# Designing a nanobody against protein translation factor sui1

Our target is protein translation factor sui1: MSAIQNFNTVDPFADTGDDDAQPLNNIHIRIQQRNGRKTLTTVQGLPREFDQKRILRALKKDFACNGTIVKDDDLGEVIQLQGDQRIKVMEFLTQQLGLQKKNIKIHGF

Our starting nanobody, numbered sequentially along its chain, is: QLQLVESGGGLVQAGGSMRLSCAASRNLGIIIYGWHRQAPGKQRELVAKIEGDITDYADSVKGRFTISRDNTKNTVYLQMNSLKVEDTAVYYCAAHAKFVKRAYWGQGTQVTVSS

Structure prediction before any mutation:
Amino acid sequence: MSAIQNFNTVDPFADTGDDDAQPLNNIHIRIQQRNGRKTLTTVQGLPREFDQKRILRALKKDFACNGTIVKDDDLGEVIQLQGDQRIKVMEFLTQQLGLQKKNIKIHGF
Amino acid sequence: QLQLVESGGGLVQAGGSMRLSCAASRNLGIIIYGWHRQAPGKQRELVAKIEGDITDYADSVKGRFTISRDNTKNTVYLQMNSLKVEDTAVYYCAAHAKFVKRAYWGQGTQVTVSS
Repeated sequence: MSAIQNFNTVDPFADTGDDDAQPLNNIHIRIQQRNGRKTLTTVQGLPREFDQKRILRALKKDFACNGTIVKDDDLGEVIQLQGDQRIKVMEFLTQQLGLQKKNIKIHGF
Repeated sequence: QLQLVESGGGLVQAGGSMRLSCAASRNLGIIIYGWHRQAPGKQRELVAKIEGDITDYADSVKGRFTISRDNTKNTVYLQMNSLKVEDTAVYYCAAHAKFVKRAYWGQGTQVTVSS
């Protein structure tokens, strides 16, 4: 009789919580011009506690755009979205992740 | 970011009742709350969880414990009835937000059930 109790081997609360400490850093939302005509929005510096793959999936769905996560040796994981999604990203970060505007920098004007 | 603070623990006689509270500093994005406990020398175990309106319990506490939440107060509760000496443990509140890798944990509150 497996899985009847819903207290399975994968506990949604199973972690240490010890490695989520992070220095205060700003989150950077940038725009990049690719190929002269296509625009990319990048999101850099999300706190380590956030699940970037799950966030990317939600952003792609909510903004109806393509996107990916790239790794940078210096910047870590960076979310890339097709198009100029800067305002929509700011709204998502503040409204759904609860991040404060004072910690978010929008670039590329 | 999110802080959880448990309260309501203490000493209670077997057969008695006690209600634990867990105050969250914010409620935005939390999809599931849980109560865990850790008895001396034992591993921490999940005893109750609530996601939306759906509750679930460990077999050892079914029918005796009830988890509930009050979103207007950002608080989750564990009502514990028919307490047994075996329920003696440190009880921890946990919460998991939609886009966060790891759960947030409280500091714990001691529950001691005397015979």

Everything we say about binding, structures and outcomes alike, is computed by a prediction model and has not been measured at the bench.

## CDR3 and the neighbouring loops

We begin with R26E, A95K and R102G in the binder. R26 hydrogen-bonds to the backbone of target G98, A95 grazes target F13, and R102 forms a salt bridge with target D19.

This variant is predicted to bind more weakly, so the starting design remains our incumbent, the best so far. The model cannot place the variant reliably, which leaves us no new contacts to inspect. Each mutation alters charge, and any of them could be responsible.

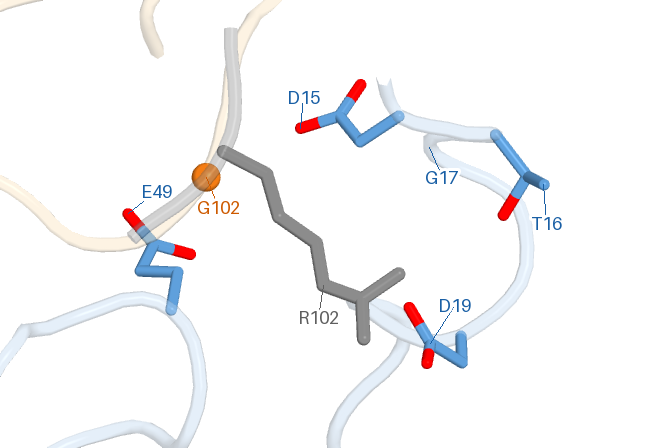
R102G near target D15, D19 and E49, with the variant laid onto the earlier pose, the old side chain gray, the new one orange and target residues blue. These views use one predicted model apiece and draw its polar contacts as dashes; a bond that most other predictions lack is treated as absent in the text.

Now take V100Y alone. This CDR3 valine rests against target E49 and F50.

Predicted binding is about the same, and we keep the valine. Tyrosine meets the same residues, while the binder's framework loses the H36 hydrogen bond to target D11 and the contacts of L46 and W105 with target F13. There seems to be room for a ring, without a net benefit here.

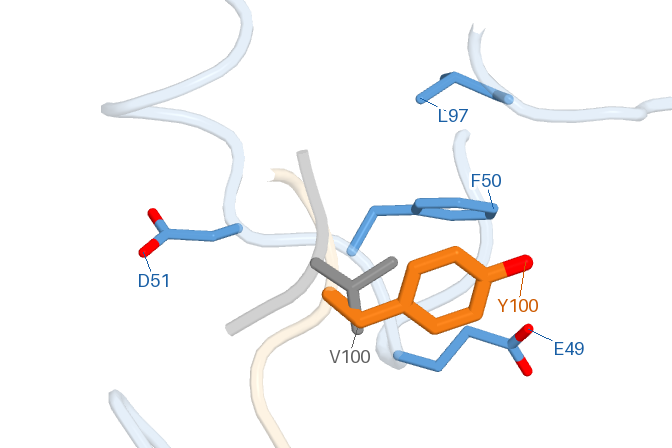
V100Y beside target E49, F50, D51 and L97.

Next come G52D, K98E and R102G. Binder G52 has no steady partner, K98 hydrogen-bonds through its backbone to target R54, and R102 pairs with target D19.

The model expects weaker binding, and the incumbent stays. E98 keeps the backbone bond and leans against target R54, but D52 and G102 make no lasting contact. The pose shifts, and binder H36 and K101 lose their hydrogen bonds to target D11 and R48. We might blame the missing salt bridge, but R102G has not been tried alone.

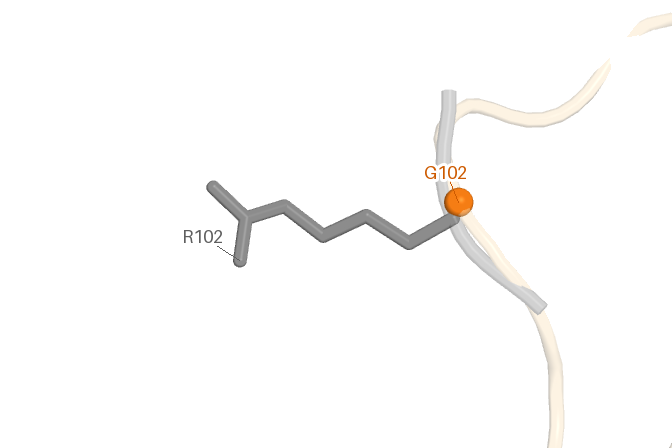
R102G, with the old binder laid onto the new pose and no target residue close enough to draw.

## CDR1 and its surroundings

Consider L28H, G34Y and A58F. Binder L28 lies against target G98, G34 just reaches target F13, and A58, in CDR2, touches target F7.

The variant is predicted to bind about as tightly as the incumbent, and is set aside. H28 adds a hydrogen bond to the backbone of target G98, but neither new aromatic at 34 or 58 finds a steady partner. In the shifted pose, binder I32 and H36 leave target F13, and H36 also releases target D11. Gains and losses may cancel.

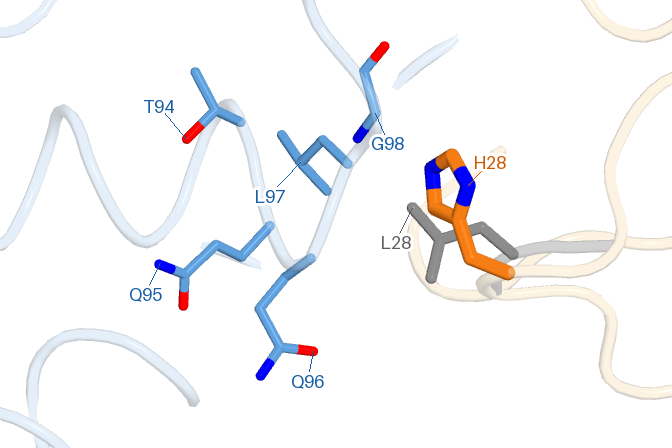
L28H beside the target stretch from T94 to G98.

What about Y33M by itself? The binder's tyrosine only brushes target F13.

We see essentially no change in predicted binding, so the incumbent stands. Methionine makes no steady contact, and the pose moves, again costing binder I32 and H36 their contacts. These losses do not explain the level result.

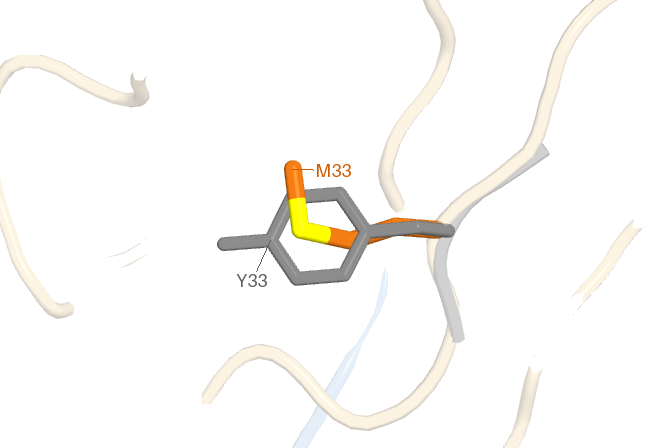
Y33M, with the old binder laid onto the new pose and no target residue within drawing range.

The next variant combines G29P, I32L and Y33M. Binder G29 has no steady contact, I32 sits against target F13, and Y33 grazes that same ring.

This one is predicted to bind more tightly, and all three mutations enter the incumbent. P29 now meets target Q96, L32 reaches both P12 and F13 of the target, and M33 stays peripheral. Proline may stiffen CDR1, while leucine's different branching may suit the nonpolar proline and phenylalanine pair. Since Y33M was neutral alone, we suspect the other two, but we cannot divide the credit.

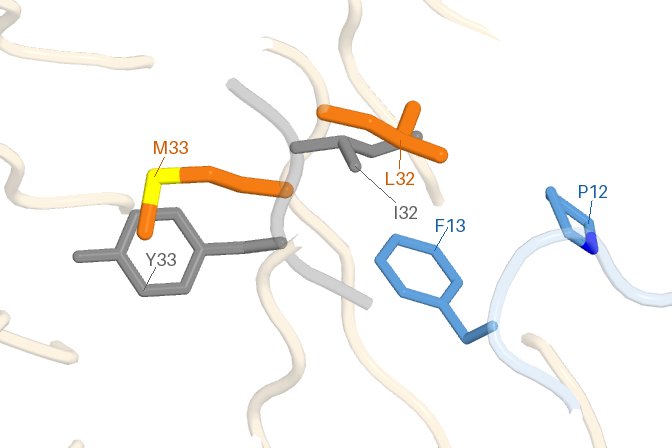
I32L and Y33M beside target P12 and F13.

## The target's acidic loops

We turn to D56G, Y57E and R102N. In CDR2, D56 lightly touches target A3 and N6, and Y57 skims N6. In our present incumbent, R102 forms salt bridges with target D15 and D19.

Predicted binding holds level, and none of these is carried forward. G56 and E57 have no steady partners, and binder P29 loses target Q96, although R26 gains contact with target G98. N102 hydrogen-bonds to target D15 and T16 and to the backbone of T16 and D18. So a positive charge at 102 appears dispensable.

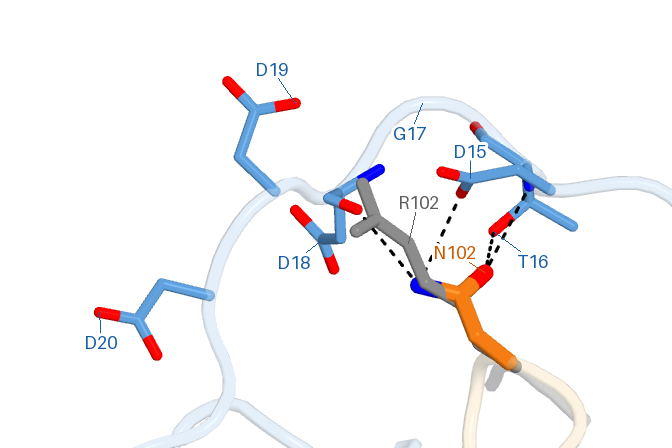
R102N beside the target loop from D15 to D20.

Now we try H96K, V100Y and R102G, all in CDR3. H96 grazes target P12 and F13, V100 lies against target E49 and F50, and R102 pairs with target D15 and D19.

Tighter binding is predicted, making this our new incumbent. K96 settles against target F13, Y100 keeps the valine's partners, and G102 gives up the salt bridges and merely skims target E49. The pose shifts, bringing binder R26 to target T94 and G98, and binder L28 to target L97.

Perhaps lysine's long hydrocarbon stem suits the phenylalanine ring, while glycine lets the loop resettle. Notice that V100Y was neutral alone and R102G appeared in two variants predicted to bind more weakly. The gain belongs to the combination.

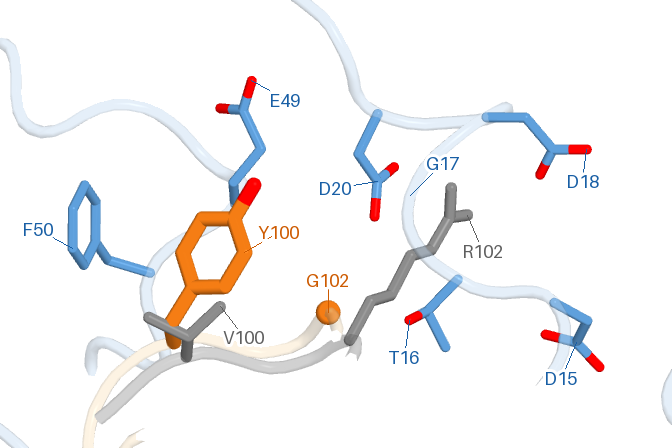
R102G and V100Y with target D15 to D18, D20, E49 and F50.

## The surfaces around target L97 and F50

Our next mutation is L28I. This CDR1 leucine contacts target L97 and G98, where a helix ends.

The variant is predicted to bind more tightly, and I28 joins the incumbent. Isoleucine lies against target Q96 and L97. Binder R26 loses its bond to target T94, but new hydrogen bonds reach the target backbone: from K96 to P12, Y100 to L97, and A103 to D15. Moving a methyl branch apparently improves the fit at the helix end and helps seat CDR3 too.

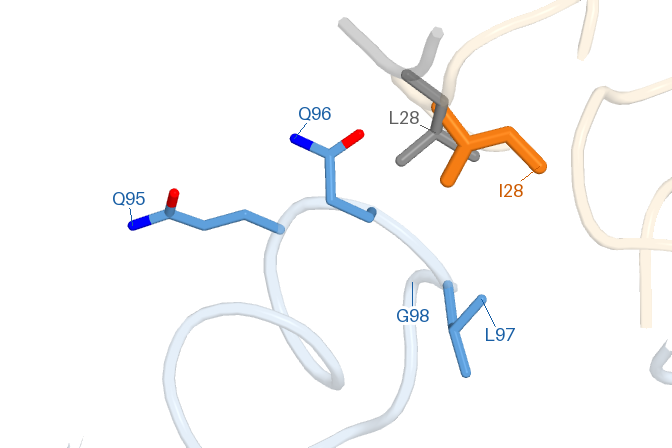
L28I beside target Q95, Q96, L97 and G98.

Suppose we restore three starting residues with I28L, L32I and Y100V. I28 touches target Q96 and L97, and L32 covers target P12 and F13. Y100 rests on target E49 and F50 while bonding to the L97 backbone.

Predicted binding is far weaker, so we keep the incumbent. L28 returns to target L97 and G98, I32 has no steady contact, and V100 lacks the hydroxyl for the hydrogen bond. As the pose shifts, binder H36 and L46 lose target F13. The replaced residues may jointly hold the binder in position.

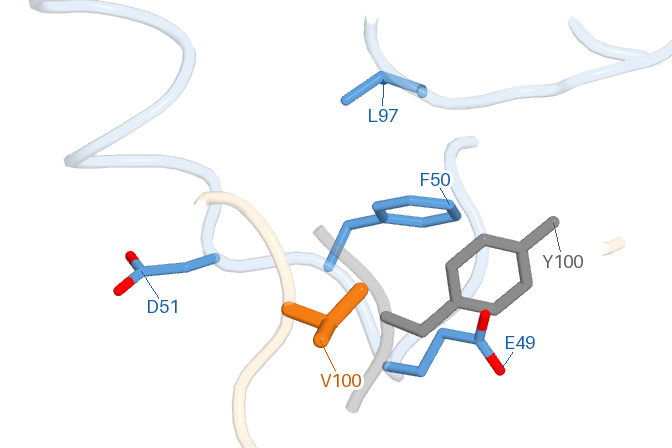
Y100V beside target E49, F50, D51 and L97.

Then we have L32W, Y100I and K101N. Binder L32 and Y100 have the partners we just saw. K101 lies along target E49, F50 and D51, hydrogen-bonding to the backbone of R48 and E49.

This variant is expected to bind more weakly and is dropped. W32 finds no steady contact, and I100 keeps target E49 and F50 but loses the L97 bond. N101 still holds target E49 and D51, but lets go of R48 and F50. The pose shifts here too. Tryptophan may be too bulky, or the shorter CDR3 side chains may lack reach.

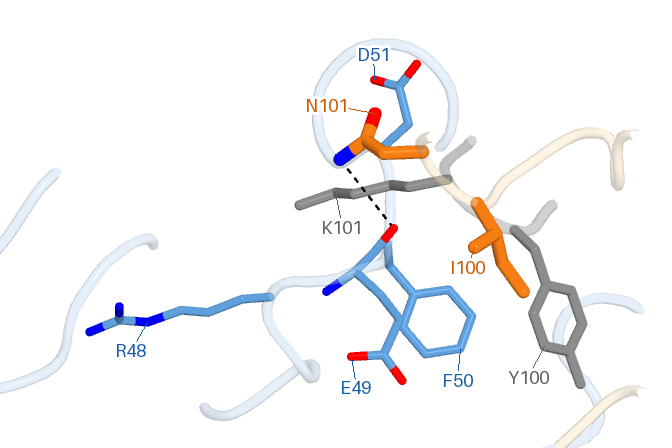
K101N and Y100I near target R48 to D51, with the old binder laid onto the new pose.

## The target's N-terminal loop

Take K49F, Y57V and K96I. Binder K49 touches target P12, and Y57 brushes target F7. K96 rests on target F13 and hydrogen-bonds to the P12 backbone.

The prediction is weaker binding, leaving the incumbent in place. F49 reaches target F7 and F13, V57 remains marginal, and I96 retains F13 but loses the hydrogen bond. Binder A103 also loses its backbone bonds to target D15 and G17. Added hydrophobic contact seems not to repay these polar losses.

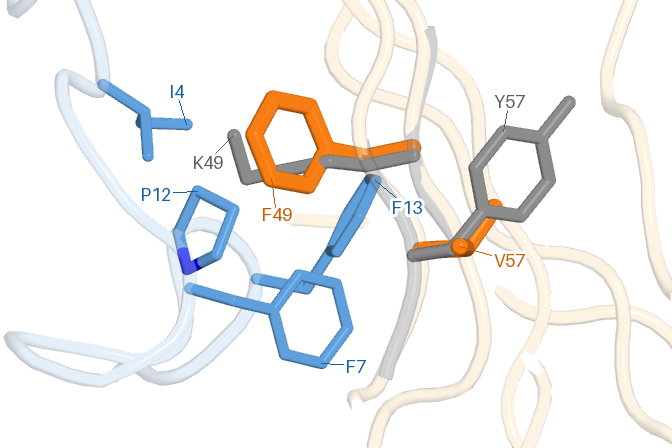
K49F and Y57V with target I4, F7, P12 and F13.

What happens with A103G? This CDR3 alanine touches target F13 and pairs its backbone with that of target D15 and G17.

The variant is predicted to bind far more weakly, and alanine stays. G103 bonds to the backbone of target N8 instead. In the rearranged complex, binder L32 and K49 lose target P12, and H36 trades target D11 for P12. The missing methyl group probably mattered both for touching F13 and for restraining the binder's backbone.

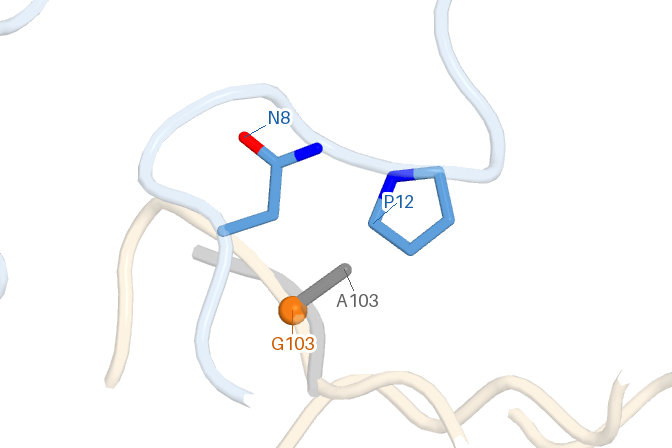
A103G near target N8 and P12, with the old binder laid onto the new pose.

## The pocket between the target's helices

We move to Y57D, A58L and F99H. Binder Y57 grazes target F7, and A58 sits against it. F99 nestles among target R54, I55, A58, F92, Q96 and L97, with its backbone bonded to that of D51.

Much weaker binding is predicted, and the incumbent is unchanged. Binder D57 and L58 make no steady contact, and A103 loses its bond to target G17. H99 keeps the backbone bond but loses target R54, A58 and Q96. A smaller, more polar ring probably suits this largely hydrophobic pocket poorly, though the CDR2 mutations may contribute.

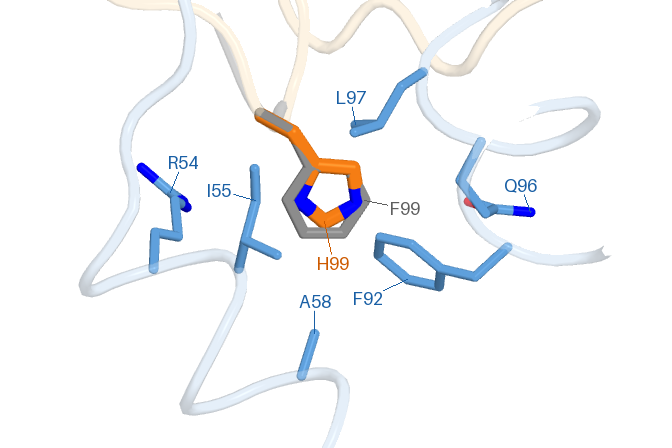
F99H among target R54, I55, A58, F92, Q96 and L97.

Another variant carries M33F, K96F and F99M. Binder M33 skims target F13, K96 holds target P12 and F13, and F99 occupies the pocket.

It is predicted to bind far more weakly, so we set it aside. M99 retains most pocket contacts, but neither F33 nor F96 engages the target steadily. Binder L46 leaves target F13, and A103 loses its backbone bonds. The cost may therefore arise at the target's N-terminal loop as much as in the pocket.

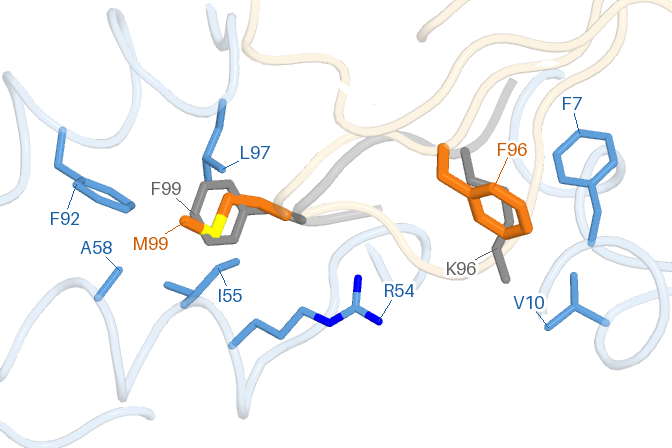
F99M and K96F with target residues including F7, V10, I55, F92 and L97.

## Spanning target F13 and F50

Now consider L32I, K96H and Y100V, each a return to the starting residue. Binder L32 and K96 both engage target P12 and F13, while Y100 links target E49 and F50 with L97.

The model predicts weaker binding, and we retain the incumbent. I32 and H96 have no steady contacts, and V100 keeps only target E49 and F50. The pose shifts, and binder H36, L46 and K49 lose contacts along target D11 to F13. This again suggests that these positions support one another.

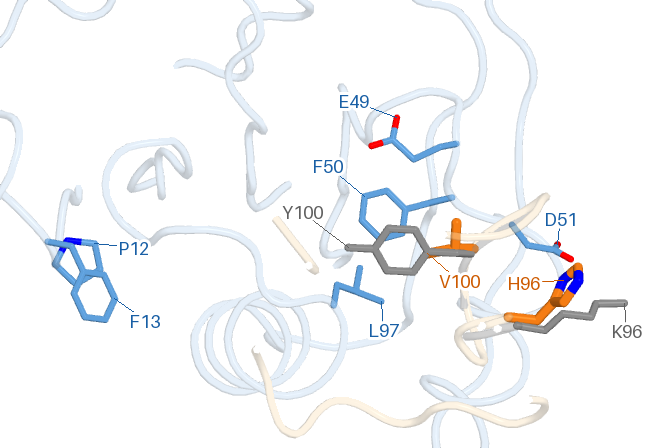
Y100V and K96H with target P12, F13, E49, F50, D51 and L97.

## The whole interface

Our best design carries L28I, G29P, I32L, Y33M, H96K, V100Y and R102G: QLQLVESGGGLVQAGGSMRLSCAASRNIPIILMGWHRQAPGKQRELVAKIEGDITDYADSVKGRFTISRDNTKNTVYLQMNSLKVEDTAVYYCAAKAKFYKGAYWGQGTQVTVSS

It is predicted to bind far more tightly than the starting nanobody, with moderate confidence in the modelled interface.

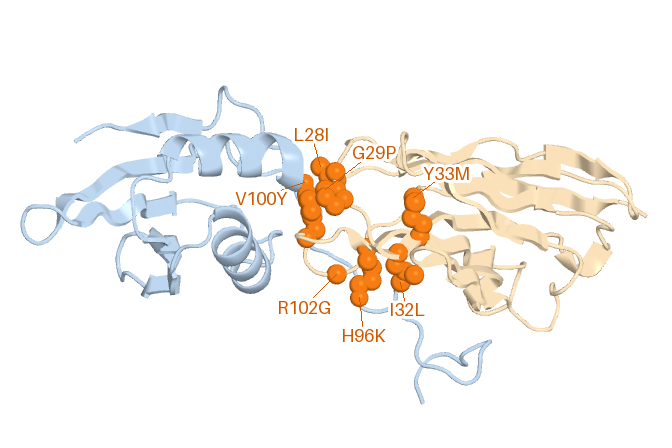
The final complex, with the target pale blue, the binder pale orange and side chains that differ from the start as orange spheres.

So what does this target want? At its helices, the predictions favor a large hydrophobic ring at binder position 99, although F99 was only replaced alongside other mutations. Beside it, they favor Y100 and K101, long side chains that lie along target E49 and F50 and end in hydrogen-bond donors. At the helix end, isoleucine is preferred to leucine at binder position 28, with P29 alongside.

At the target's N-terminal loop, the predictions favor surrounding F13 with binder L32, H36, L46, A94, K96, A103 and W105. Hydrogen bonds complete that arrangement, from H36 to target D11, from K96 to target P12, and from A103 to target D15 and G17. The clearest evidence is for I28 and A103, because single mutations isolate them.

The predictions argue against glycine at binder position 103. Less directly, they disfavor histidine or methionine at 99, purely hydrophobic residues at 96, and isoleucine or tryptophan at 32. They do not require a salt bridge from 102, provided the binder keeps its close nonpolar fit and its hydrogen bonds to the target backbone.